# Mutating a helical minibinder against a Micromonospora DUF3459 protein

The target is a DUF3459 domain-containing protein from Micromonospora, and the sequence here may be just one domain of it.

Target sequence: MREQPPGKSRPDLSDPRLDRVEVRHGDRFLLMRRGEHLVVANLAGKAQRINLPGMVRTVLLATGTGVTVMRDGIELSAETAAIVAL

The binder is a helical miniprotein of 68 residues, which starts as: MSEWERRFRALAEEAEVAEAARDPEGLRRVYRILRKIHEASAENPEALRIFEEMVEDFLDDLEEALNQ

Folding the sequences together gives this model.
């Protein structure tokens, strides 16, 4: 039996930084943030408005049409994802 | 190891347990959509760099979790 090495530490549950990754599956969207960049995906089969932690300054890439930047979020068509800069 | 990689690894372990109990189709959909972003970013070096820094390790771990 191989023991679990102690070098695989527990996650830092008190991390206050904005670059913490938040992955939420089953809630019909995914949001990953690192610094000023977000990867956001609409997992639903219809257009969805997703609240974002800041105003989008630039859409670097989108995998489909129907991306709409709003003051407090972004709307993505069904199963469409984007990389944005805040 | 960056702090992003540590958080990602811990999240992948917890997601793996929750995934088995809850929504494997949702995780396959996430995987498929993230693969589309990777493919679309091939002609945009700035987007590709950002994707590789933020997402590629998560995508690889998700693929491993889905193959269990």
């Amino acid at each position: 039996m191989r023991e679990q090495p102690p070098g695989k530490s527990r996650p830092d549950l008190s991390d206050p930084r904005l670059d913490r990754v938040e992955v939420r599956h089953g809630d019909r969207f995914l949001l990953m943030r690192r610094g000023e960049h977000l990867v956001v995906a609409n997992l639903a089969g219809k257009a969805q408005r997703i609240n974002l932690p800041g105003m989008v300054r630039t859409v670097l890439l989108a995998t489909g049409t129907g991306v709409t930047v709003m003051r407090d979020g972004i709307e993505l068509s069904a199963e469409t994802a984007a990389i944005v800069a805040l | 190891m960056s702090e992003w990689e540590r958080r990602f690894r811990a999240l992948a372990e917890e997601a793996e347990v929750a995934e088995a109990a809850r929504d494997p189709e949702g995780l396959r959909r996430v995987y498929r959509i993230l693969r589309k972003i990777h493919e679309a970013s091939a002609e945009n070096p700035e987007a590709l760099r950002i994707f590789e820094e933020m997402v590629e390790d998560f995508l690889d771990d998700l693929e491993e979790a889905l193959n269990q």

The site lies mostly on the target's strands, which supply hydrophobic residues such as L30, M32, V39, L61, A81 and I83, along with the charged R33, R34 and E79. Target loops add L43 and T63, among others. All structures and binding effects described here are computed, and none has been measured in the laboratory.

Each candidate is compared with its parent, the best design so far. The first parent is the starting design, which cannot be placed on the target with any confidence.

## S41M

The S41M candidate is predicted to bind about as strongly as its parent. Methionine puts a long, flexible hydrophobic side chain in place of a small polar one in helix 2, but the binder still has no reliable docking position, so there are no contacts to interpret. S41 stays.

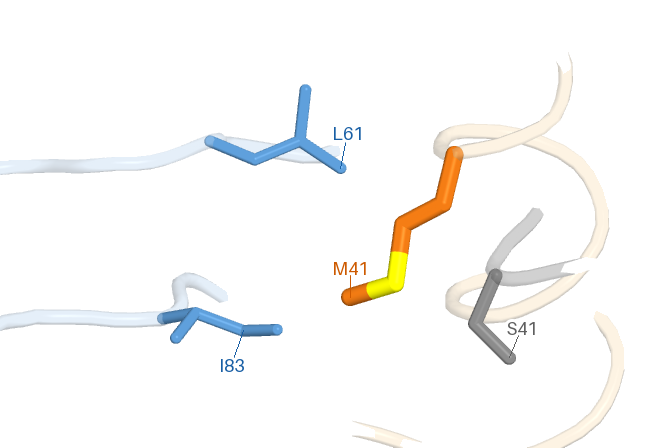
S41M with target L61 and I83, showing the old side chain in gray, the new one in orange and target residues in blue. The close-ups each come from a single predicted structure, whose polar contacts are dashed; the text counts only contacts that most of the models share.

## W4Q + N44I

The predicted affinity of W4Q + N44I is higher than the parent's. The binder now takes up a defined position, with I44, in the loop between helices 2 and 3, brushing target L60 and L61. Q4 in helix 1 makes no lasting contact. Isoleucine should suit those leucines better than asparagine does, but the contact is light, and removing the bulky tryptophan could also matter. Both mutations are carried forward.

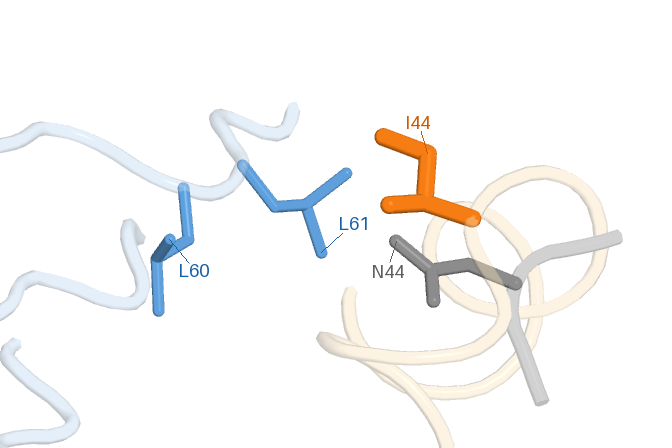
N44I with target L60 and L61.

## I37L + F51Y

Introducing I37L + F51Y increases the predicted affinity. In helix 2, I37 rests against target T63, A81 and I83; leucine, branching one carbon farther out, keeps these and adds L61 and A82. In helix 3, F51 lies against target V39 and I83, whereas the more polar Y51 only grazes I83.

The binder also moves. Its M54 meets target R33, its I33 leaves target A41, and target R20 loses both a contact with binder D61 and a salt bridge with binder E64. A better fit for leucine is a plausible explanation, though the mutations cannot be judged separately. Both enter the parent.

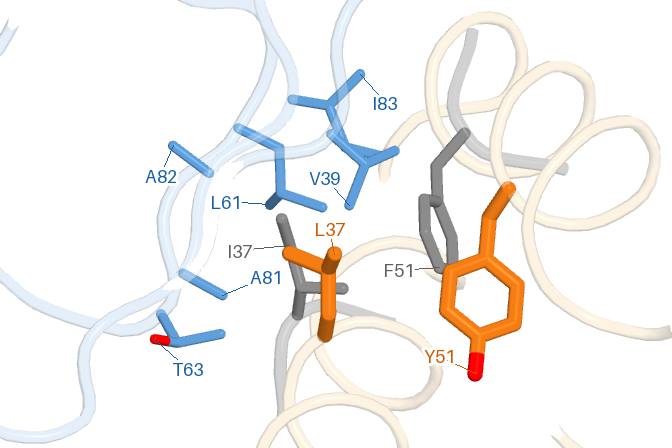
I37L + F51Y with target V39, L61, T63, A81, A82 and I83.

## E5Y

With E5Y, the binder is modelled to bind more strongly than its parent. Neither glutamate nor tyrosine at this helix 1 position holds a contact with the target, so although the binder shifts, the contacts do not explain the gain. Y5 is kept, making the parent W4Q + E5Y + I37L + N44I + F51Y.

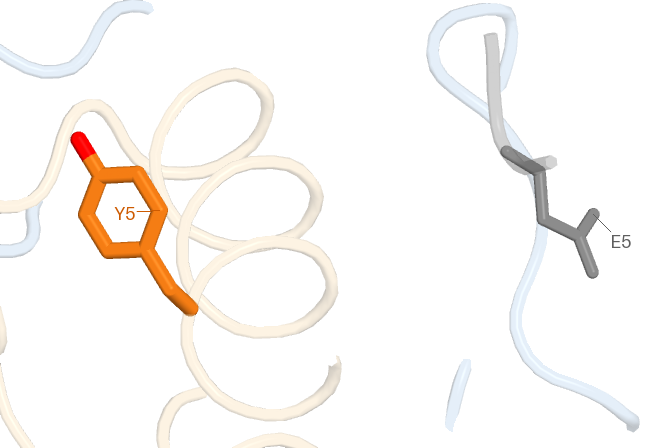
E5Y, with the old binder superposed on the new pose and no target residue near enough to draw.

## L11Q + V55K

Compared with the parent, L11Q + V55K has far lower computed affinity. V55 in helix 3 sits against target V39, and lysine gives up that contact. In helix 1, Q11 skims target F29 and N51, where L11 had no regular partner. As the binder moves, its D57 gains a salt bridge with target R34 and its I50 comes off target I83. A charge on the hydrophobic binding face is a likely cost, though losing L11 might also loosen the binder's fold. Neither mutation is kept.

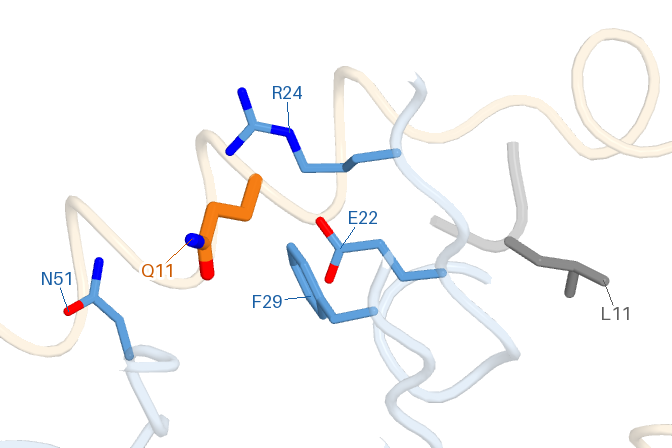
L11Q with target E22, R24, F29 and N51, the old binder superposed on the new pose.

## E16R + K36R

Making E16R + K36R lowers the expected affinity. The binder's loop residue E16 lightly touches target V23, and R16 does not. In helix 2, R36 retains the lysine's glancing contact with target T63 and just reaches E79. Arginine beside glutamate looks attractive, but no salt bridge appears in the shifted complex. These faint contacts do not identify the cause, and the parent stands.

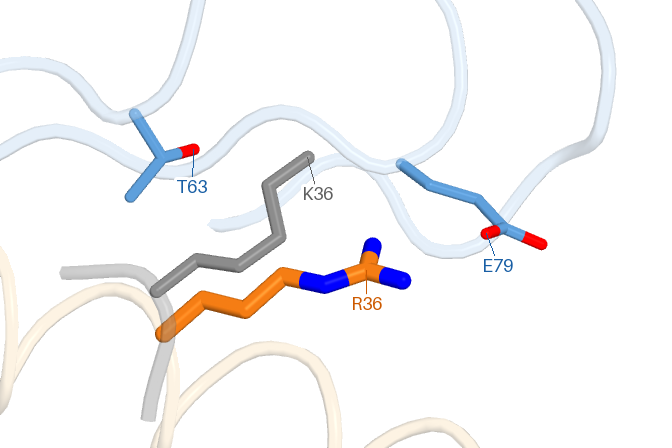
K36R with target T63 and E79.

## E14N + E52D

The E14N + E52D candidate is predicted to bind more weakly than its parent. One mutation removes a charge from helix 1 and the other shortens an acidic side chain in helix 3, with no persistent target contact before or after. The binder shifts nonetheless. Asparagine and aspartate both favor helices less than glutamate does, so the cost may lie in the fold. The pair is dropped.

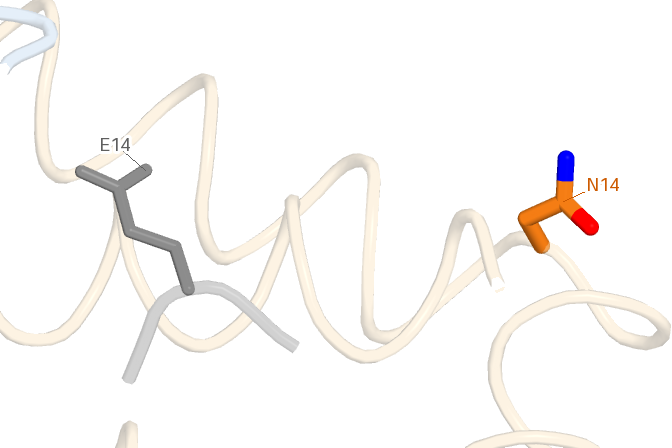
E14N, with the old binder overlaid on the new pose and no target residue within drawing range.

## V30I

The modelled affinity of V30I is far below the parent's. Both valine and isoleucine at this helix 2 position lie against target L43, but the binder resettles. Its R29 gains a hydrogen bond to the backbone of target L43, while target R34 picks up a contact with binder E53 and a salt bridge with binder D57. Meanwhile, binder V55 loses target V39. The inference is that one extra carbon disturbs a snug fit, and the new contacts do not compensate. V30 stays.

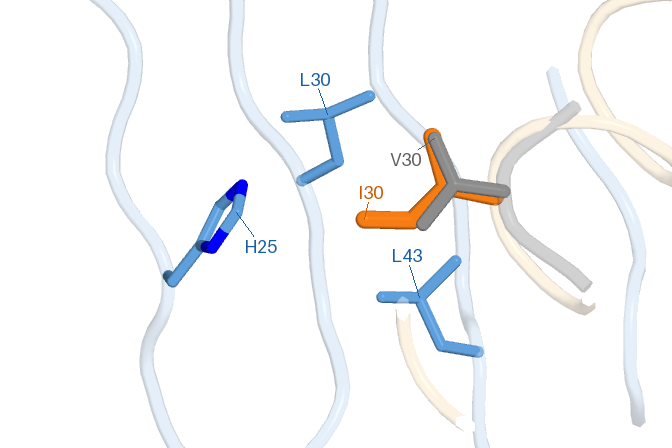
V30I with target H25, L30 and L43.

## I33N + D60E

Introducing I33N + D60E sharply reduces the predicted affinity. I33 in helix 2 nestles against target L43 and E79, whereas asparagine holds neither. The binder shifts, separating its V30 from target L43 and its M54 from target H37. Position 60 in helix 3 has no stable contact with either side chain. Losing the hydrophobic isoleucine is therefore the likelier cause, although it is not tested alone. Both mutations are discarded.

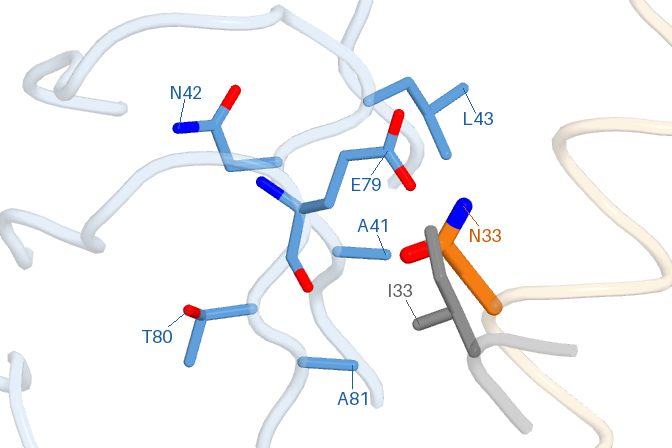
I33N with target A41, N42, L43, E79, T80 and A81.

## G26F + D60E

With G26F + D60E, the binder is expected to bind about as well as its parent. Phenylalanine in helix 2 reaches target L43, which glycine does not, and E60 again finds no partner. The accompanying shift brings binder Q4 onto target V21 and binder F58 onto target L30. The added contacts bring no clear predicted benefit, so the parent is retained.

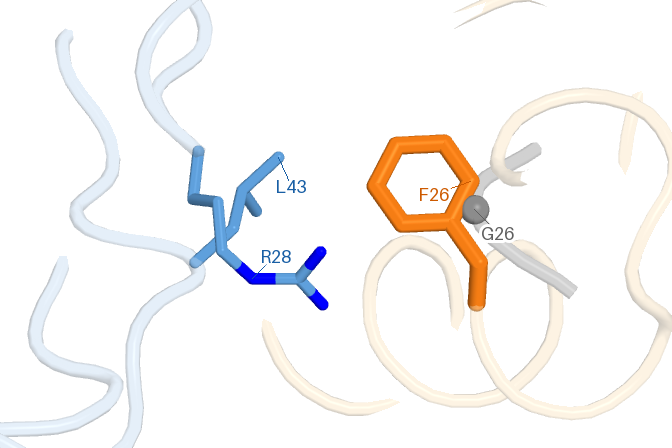
G26F with target R28 and L43.

## I33N + A42K

For I33N + A42K, computed affinity is much lower than for the parent. N33 again forfeits the contacts with target L43 and E79, and binder M54 again leaves target H37 as the complex rearranges. Position 42, also in helix 2, engages the target as neither alanine nor lysine. A second large loss with a different companion strengthens the suspicion against I33N. Neither mutation is carried forward.

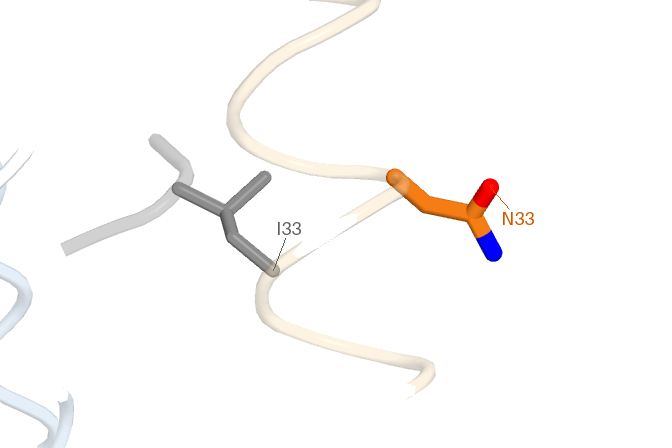
I33N, with the old binder superposed on the new pose and no target residue close enough to show.

## I44V + D61E

Putting I44V + D61E into the binder decreases its modelled affinity. In this parent, the loop residue I44 sits firmly on target L61; the shorter valine only brushes L60 and L61, and the binder moves. Position 61 in the binder's helix 3 has no lasting contact before or after. Reduced coverage of the target leucine may explain the loss, though D61E could contribute. The pair is set aside.

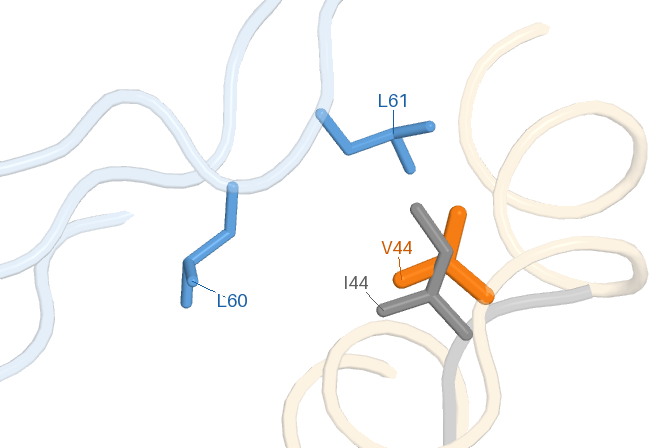
I44V with target L60 and L61.

## G26F

On its own, G26F gives a candidate predicted to bind about as strongly as the parent. F26 again meets target L43 and binder Q4 reaches target V21, but in this shifted arrangement binder R29 comes away from L43. The ring may largely be trading one contact for another. G26 stays.

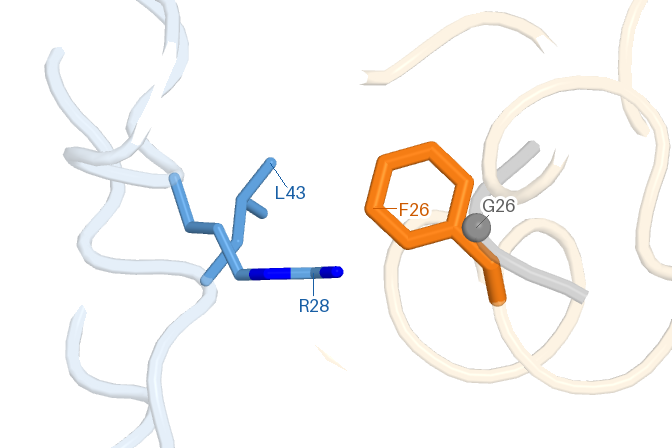
G26F with target R28 and L43.

## V17L + E56D

The expected affinity of V17L + E56D is lower than the parent's. The binder's loop residue V17 grazes target V23, and L17 loses that touch as the binder shifts. Neither E56 nor D56 in helix 3 holds on to the target. Aspartate's poorer helix preference could matter, but the contacts explain little. Both mutations are dropped.

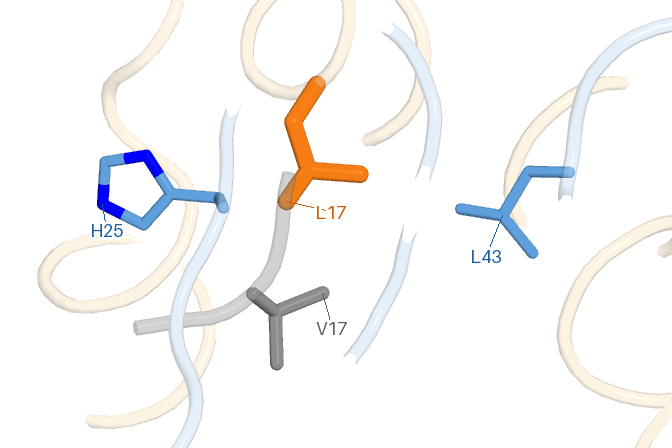
V17L with target H25 and L43, the old binder overlaid on the new pose.

## E63R

Introducing E63R weakens predicted binding. This reverses a charge late in helix 3, where neither side chain makes a sustained target contact. The binder shifts, perhaps through longer-range electrostatics, but no direct interaction accounts for the result. E63 is retained.

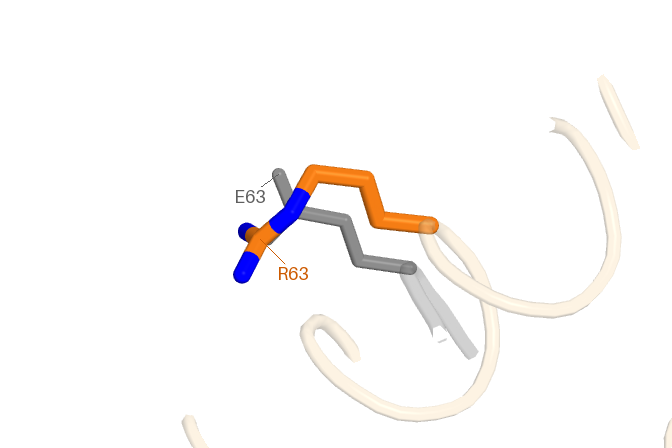
E63R, with no target residue near enough to draw.

## L11Y + I33L

The L11Y + I33L candidate is modelled to bind far more weakly than its parent. Position 11 in helix 1 remains without a regular target partner. In the shifted complex, binder L33 keeps target E79 but exchanges L43 for A41, T80 and A81. Leucine is about as hydrophobic as isoleucine, so shape and the contact with L43 may be what count here. An effect of Y11 on the fold cannot be excluded. The parent is unchanged.

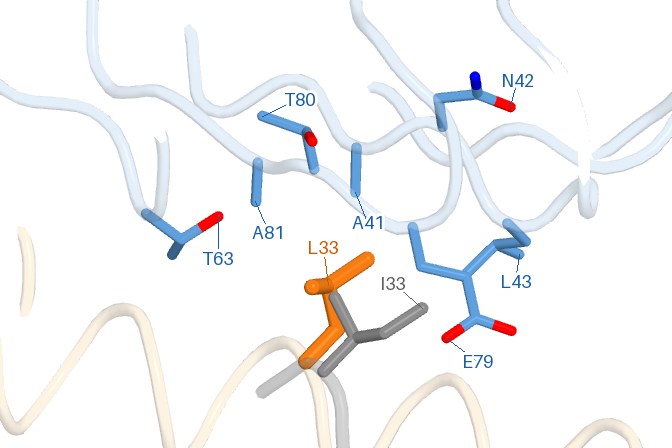
I33L with target A41, N42, L43, T63, E79, T80 and A81.

## I33L + E52T

Predicted affinity for I33L + E52T falls far short of the parent's. Where the parent sets I33 against target L43 and E79, this candidate cannot be reliably placed at all. Threonine may be unfavorable in helix 3, but every candidate that replaces I33, whether with asparagine or leucine, suffers a large predicted loss. That points toward a need for isoleucine's particular shape. Neither mutation is kept.

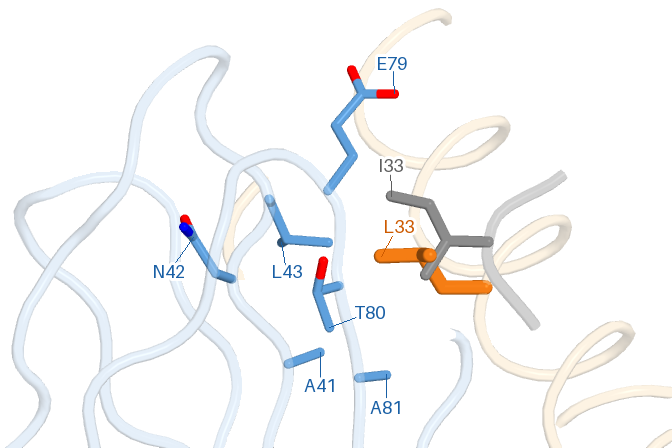
I33L with target A41, N42, L43, E79, T80 and A81.

## L37A

Making L37A greatly decreases the computed affinity. From helix 2, L37 spans target L61, T63, A81, A82 and I83; with only a methyl group there, the binder has no well-defined position on the target. This single mutation isolates the effect and suggests that leucine anchors the interface by filling this largely hydrophobic patch. L37 stays.

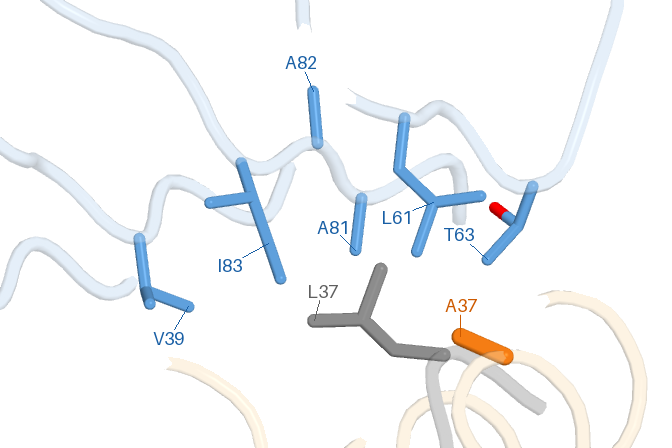
L37A with target V39, L61, T63, A81, A82 and I83, the variant superposed on the earlier design's pose.

## The best design: W4Q + E5Y + I37L + N44I + F51Y

The best design overall carries these five mutations. It is predicted to bind far more strongly than the starting design, and its interface is modelled with confidence.

Final sequence: MSEQYRRFRALAEEAEVAEAARDPEGLRRVYRILRKLHEASAEIPEALRIYEEMVEDFLDDLEEALNQ

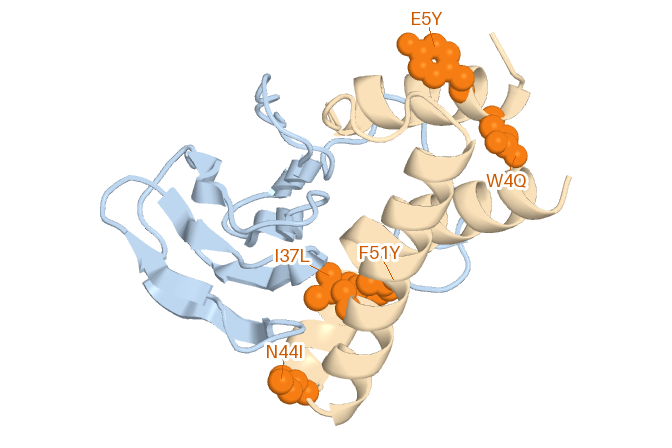
The whole final complex, with the target in pale blue, the binder in pale orange and side chains that differ from the start as orange spheres.

## What this target wants from a binder

The predictions favor a closely fitted hydrophobic face built from helices 2 and 3. The clearest preferences are on helix 2: a leucine-sized side chain at 37 for the patch around target A81 and I83, and valine rather than isoleucine at 30, against target L43. Isoleucine appears preferred at 33, against target L43 and E79, although that evidence comes from paired mutations. Alongside these, binder L34 meets target L30, and binder A40, I44 and A47 gather around target L61, where isoleucine at 44 seems to serve better than valine.

Helix 3 extends the face, with I50 on target H37 and I83, V55 on target V39, F58 on target M32, and M54 across target M32 to R34 and H37 to V39. Polar contacts complete it: binder R32 forms a salt bridge with target E79, and binder E53 makes a backbone hydrogen bond with target R34. Of these binder positions only 55 is mutated, so the roles of the others rest on the modelled structure alone.

The predictions argue against shrinking binder residue 37, enlarging 30, replacing I33 and, probably, putting a charge at 55. They give no clear reward for an aromatic ring at 26, and a new salt bridge does not rescue candidates whose hydrophobic contacts are disturbed. Positions outside the interface can move predicted affinity either way, as E5Y and E63R show, so they should not be assumed neutral.